Substitutions in a nanobody against a Nonomuraea NAD(P)-dependent oxidoreductase

The target is an NAD(P)-dependent oxidoreductase from Nonomuraea, possibly a single domain of it: MLADSRVLIVGYGSIGSALERRLEGFEVEVVRVARRARDGVHAMDELPALLPEADVVVLLVPATPDTAGMVDSSFLARMKDGAVLVNAARGGIVDTDALLAELKTGRLRAALDVTAPEPLPEGHPSGARPAC

The starting nanobody, numbered sequentially along its chain, is: EVQLVESGGGLVQAGESLRLSCAASGSTDGISKYGWYRQPPGKQREGVAAITSDDDTVYAESVKGRFAISKANAKNTVYLQMNSLRPEDTAVYYCKVKRGGVVYWGQGTQVTVSS

Co-folded model of the target and the binder:
Amino acid sequence: MLADSRVLIVGYGSIGSALERRLEGFEVEVVRVARRARDGVHAMDELPALLPEADVVVLLVPATPDTAGMVDSSFLARMKDGAVLVNAARGGIVDTDALLAELKTGRLRAALDVTAPEPLPEGHPSGARPAC
Amino acid sequence: EVQLVESGGGLVQAGESLRLSCAASGSTDGISKYGWYRQPPGKQREGVAAITSDDDTVYAESVKGRFAISKANAKNTVYLQMNSLRPEDTAVYYCKVKRGGVVYWGQGTQVTVSS
């Protein structure tokens, strides 16, 4: 499932680099986003242009006033059909109603762990979500 | 378009409280996020608190336990209760809303905390 995927890591830091190291056993393209651009890492304001091409979007950003609600309906609308949002956290980063609307139609999927990429069933905050 | 008007700023002594208000008007349906930011003298604007449409609240570490954000949806108004104020909280405070992926800012209200 993960092979030949483009994995967009939002919040690339020490956790993101560790995740990338775990992905080395898969044939994936890693796209990295952090607060500020640097070598091999895109800035957060580039995110709208990167979302349409991502097969998997991994949220690793801390909950701050800047990241609160960043995954809203406009963010999700930019994700391509069939993409997986990993770490659909409820720490104020994801607009829950917006995500549920996408999951209900089946356009997007959500999961807790990119290294075990089987999506969670809709509606569950842990690994036991039922399918919708 | 969204218009934002902040109020409630002023001069207070350290240890006192203030409550800021931000009234949103215009096209206010679909606001996904209200936020408070501040710009201390000679420093860049920084995030203070945010509240989402799901009523999740997030705070900067420096204000946790002292500040509380809340909203009144019927009035399209967001509040910032600021308790135990310190001189380092002195700043111009700005309201921010996000609607339909677009960010709107208020004009700012001055808060000055003297020791």

All structures and binding effects described here come from computation rather than measurement.

The first round makes D56T in the binder's CDR2, and the variant is predicted to bind about as well as the parent. Threonine rests against target G92 just as aspartate does. Nearby, binder D54 loses its hydrogen bond to the backbone of target T96 but also escapes the like charges of target D95 and D97, changes that may offset each other. The parent stays.

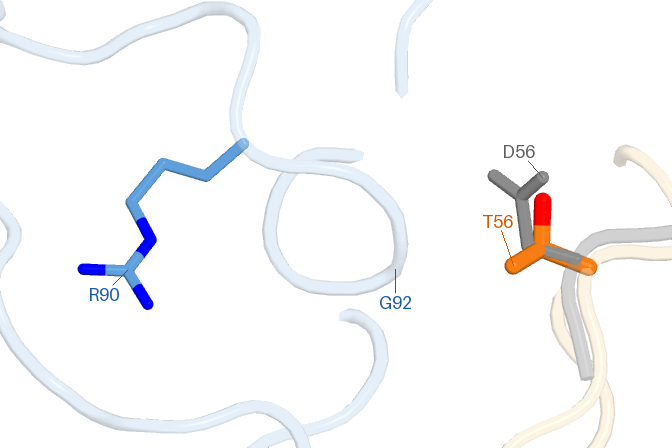
D56T near target R90 and G92, with the old side chain in gray, the new one in orange and target residues in blue. Each close-up shows one of several predicted models, with close polar atoms joined by dashes; some don't hold up in repeat predictions, and the text doesn't count them.

K33R, in CDR1, is computed to be unfavorable for binding. The lysine hydrogen bonds to the backbone of target P65, D66 and A68. Arginine keeps the A68 bond and reaches target G69 and D72, forming a salt bridge with the latter, but lets go of P65 and D66. The new contacts apparently do not make up for the lysine's fit to this loop.

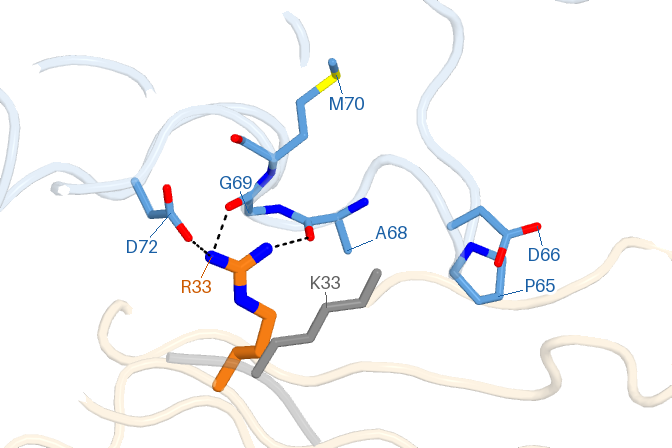
K33R with target P65, D66, A68, G69, M70 and D72.

For A50D, in CDR2, the predicted result is a large loss relative to the parent. The alanine's methyl group lies against target P65. The variant cannot be placed on the target with confidence, so its contacts are unknown, but a carboxylate is plausibly a poor match for a snug site beside a proline ring.

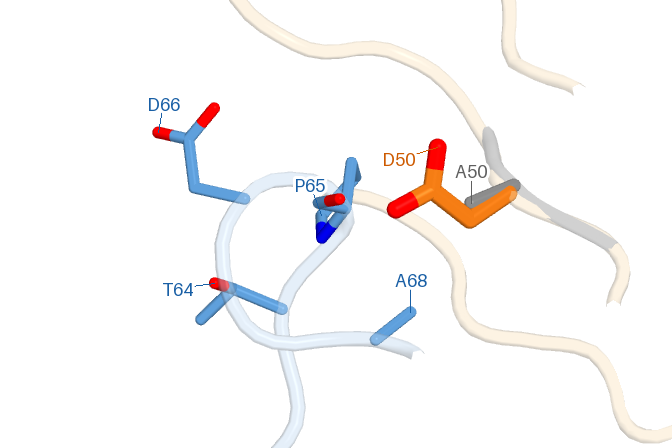
A50D laid onto the parent's pose, with target T64, P65, D66 and A68.

S32V, in CDR1, weakens predicted affinity. The serine only grazes target D72, and valine only grazes target D95. Such faint contacts do not explain the loss, though valine does remove a hydroxyl from acidic surroundings.

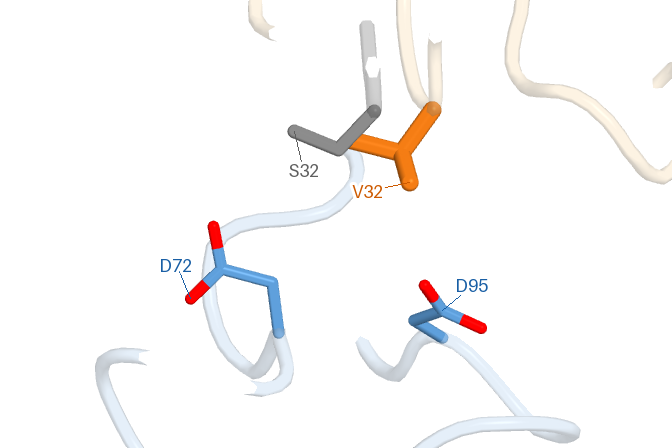
S32V with target D72 and D95.

Next to the parent, the D56E variant is expected to bind about equally well. The longer acid makes the same contact with target G92. Together with the threonine result, this suggests that neither charge nor exact length matters much here. D56 is retained.

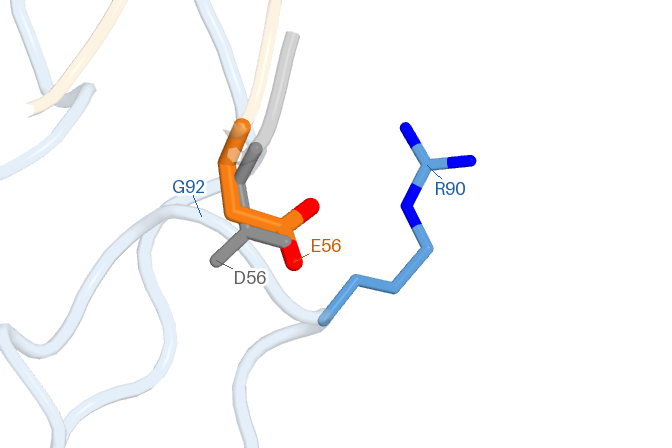
D56E with target R90 and G92.

Y59W, in CDR2, is unfavorable for binding in the model. Tyrosine and tryptophan both just brush target P65, so the larger ring gains nothing, and the contacts leave the decline unexplained.

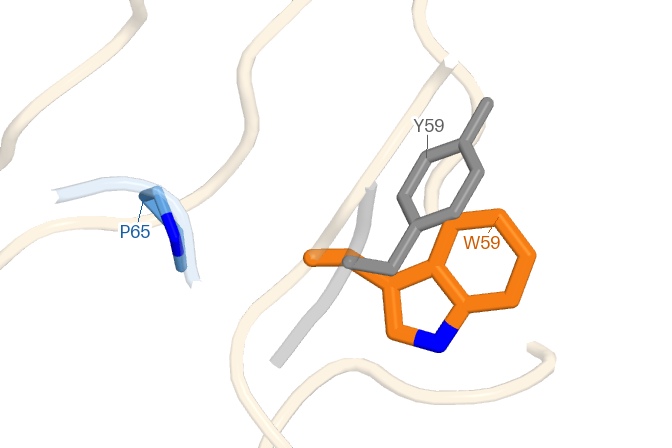
Y59W with target P65.

With D54M, in CDR2, the computed result is a gain over the parent. The aspartate hydrogen bonds to target T96 and its backbone, but sits close to target D95 and D97, which share its negative charge. Methionine gives up those bonds and lies against both acids with a neutral, flexible side chain. Relief of repulsion, together with the new packing, probably outweighs the lost bonds. D54M is carried forward, and in this new parent binder S32 hydrogen bonds to target D72.

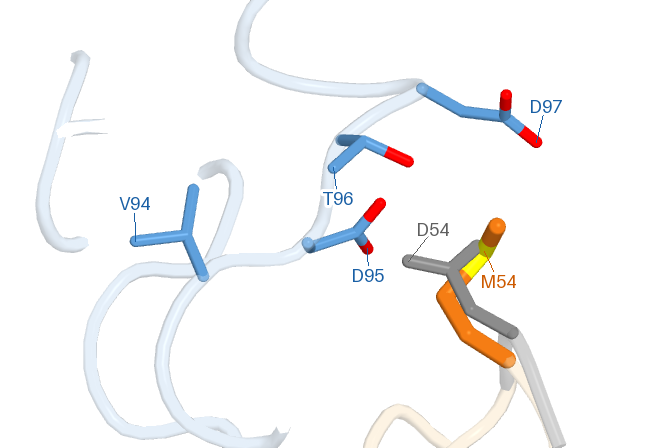
D54M with target V94, D95, T96 and D97.

G101H, in CDR3, lowers predicted affinity. Glycine makes only marginal contact with S74, in a target helix, whereas histidine settles against it. The added contact does not account for a loss; the loop may depend on glycine's small size or backbone freedom.

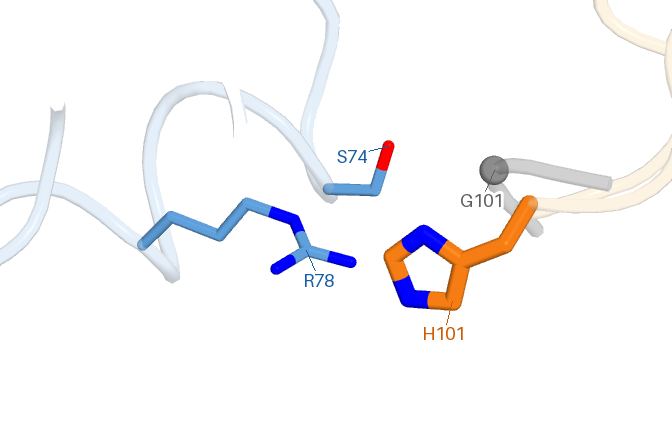
G101H with target S74 and R78.

The G101L variant is also predicted to bind worse than the parent. Leucine merely skims target S74 and R78, and the hydrogen bond from binder S32 to target D72 disappears. With both a polar and a nonpolar replacement faring poorly, the likely common problem is having a side chain here in place of glycine.

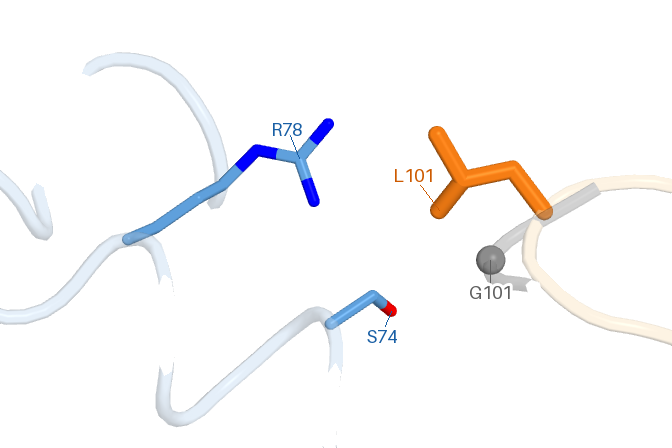
G101L with target S74 and R78.

S32E is modelled as unfavorable for binding. The parent's serine sits against target D72 and hydrogen bonds to it. Glutamate loses that bond and brings a negative charge close to the same aspartate, presumably turning an attraction into a repulsion.

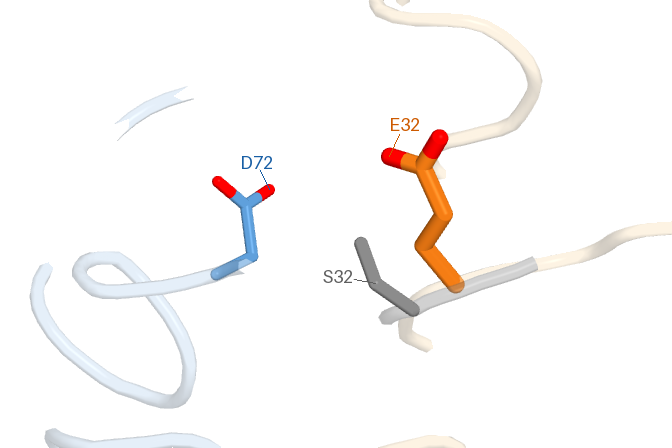
S32E with target D72.

For S32R, the prediction is again a loss relative to the parent. Arginine leaves target D72 to form salt bridges with target D95 and D97. Meanwhile binder K33 loses its bond to the backbone of target D66, and binder T52 comes away from target A68. Complementary charge seems insufficient when it disturbs the hold on that loop.

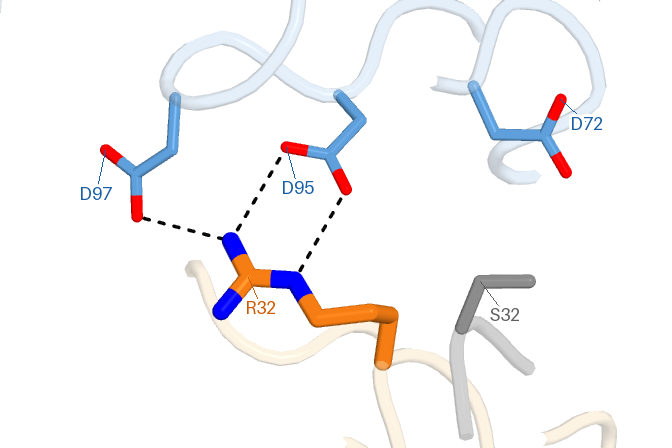
S32R with target D72, D95 and D97.

S32Y reduces expected affinity. Tyrosine trades the bond to target D72 for contact with target G69, V94 and D95 and a hydrogen bond to the V94 backbone. Binder K33 and T52 lose the same contacts as with S32R, and binder M54 parts from target D97. Every replacement tried at position 32 is larger than serine and none bonds to D72, which suggests the site suits a small polar residue.

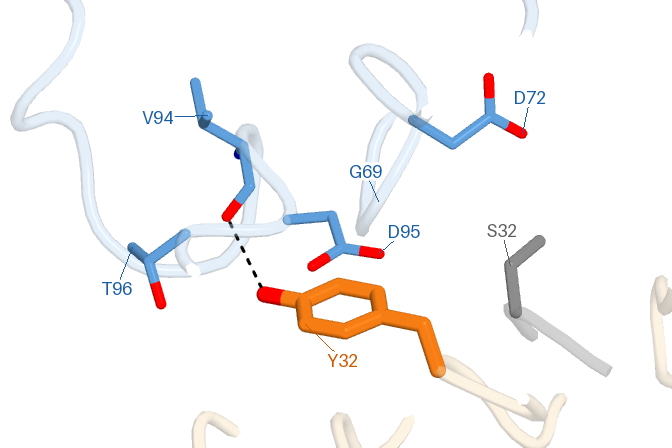
S32Y with target G69, D72, V94, D95 and T96.

K33R, now made on the D54M parent, is predicted to bind worse than that parent. Arginine retains only the hydrogen bond to the backbone of target A68, with no salt bridge this time. In both backgrounds it forfeits the bonds to target P65 and D66, strengthening the inference that lysine's compact amino group fits this backbone better.

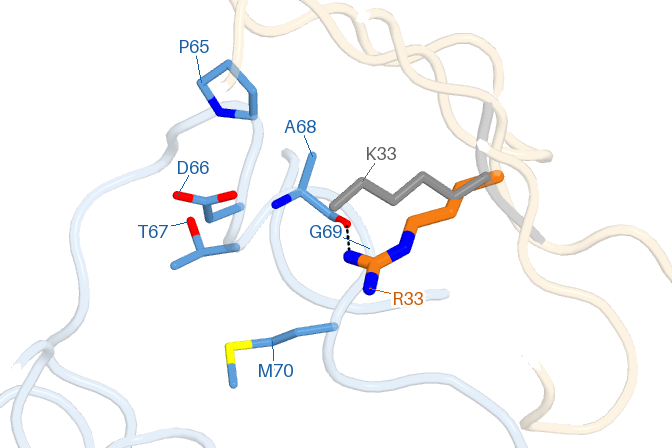
K33R with target P65, D66, T67, A68, G69 and M70.

S53R, in CDR2, is computed to be favorable for binding. Serine scarcely reaches target D95, while arginine forms salt bridges with both D95 and D97. These are the acids that arginine engages from position 32, but from position 53 it does so while the binder keeps its bonds to target D66 and D72, which probably explains the different result. S53R joins D54M in the parent.

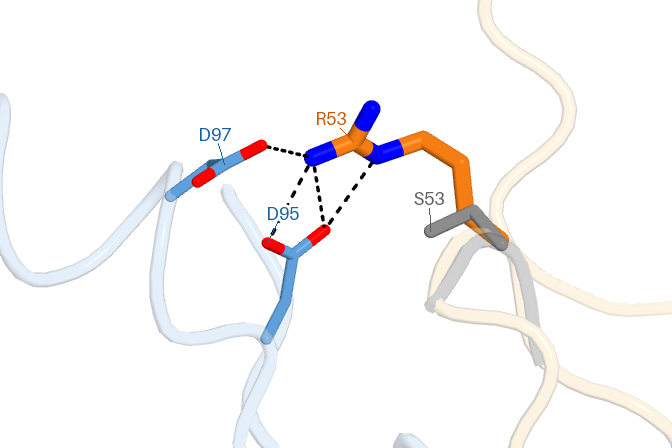
S53R with target D95 and D97.

For V58M, in CDR2, the model gives near parity with the parent. Valine covers target A63, T64, P65 and A68. Methionine keeps A63, T64 and A68, and exchanges P65 for target G92 and I93, apparently an even trade of packing. V58 stays.

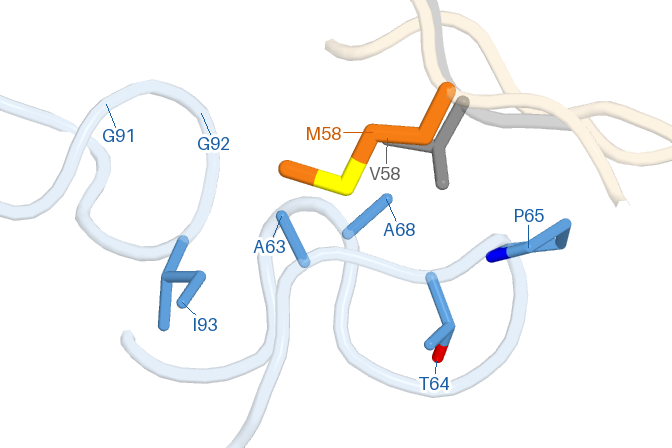
V58M with target A63, T64, P65, A68, G91, G92 and I93.

T52I, in CDR2, sharply weakens predicted affinity. Threonine rests on target A68, and isoleucine extends that contact to target G69 and G92. However, binder S32 loses its bond to target D72, binder K33 its bond to the target D66 backbone, and binder M54 its contact with target D97. The extra bulk likely pushes the neighboring residues out of position.

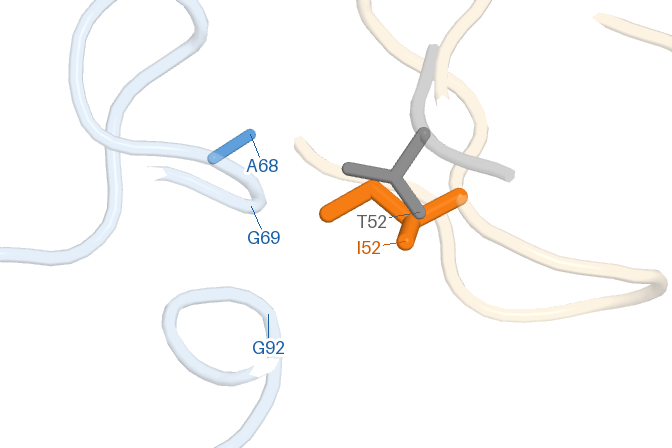
T52I with target A68, G69 and G92.

The best design overall is S53R/D54M. It is predicted to bind better than the starting nanobody, with moderate confidence in the modelled interface.

Its sequence is: EVQLVESGGGLVQAGESLRLSCAASGSTDGISKYGWYRQPPGKQREGVAAITRMDDTVYAESVKGRFAISKANAKNTVYLQMNSLRPEDTAVYYCKVKRGGVVYWGQGTQVTVSS

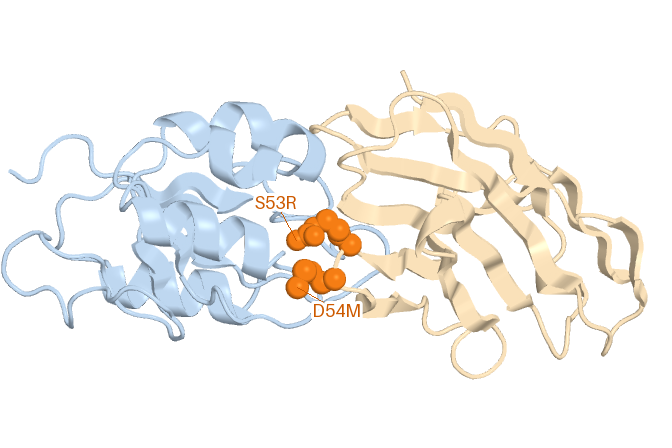
The whole final complex, with the target in pale blue, the binder in pale orange and the side chains that differ from the start as orange spheres.

The predictions favor a binder that fits closely around the target loop from A63 to A68 and complements the acids beside it. On the binder, that means lysine at 33 to bond to the loop backbone, alanine at 50 against P65, threonine at 52 against A68, and a nonpolar residue such as valine or methionine at 58. Target D72 is best met by a small hydroxyl from binder S32. Binder K98 also pairs with D72, and framework Y37 hydrogen bonds to target D66, though neither is tested by substitution. The predicted gains come at target D95 and D97, which favor arginine at binder position 53 and a neutral methionine at 54. Binder position 56 accepts aspartate, glutamate or threonine.

The predictions argue against acids at binder positions 32, 50 and 54, against larger side chains at 32, 33, 52 and 59, and against replacing the glycine at 101. A new salt bridge or a broader contact is not favored when it costs the existing hydrogen bonds to the target loop or to D72.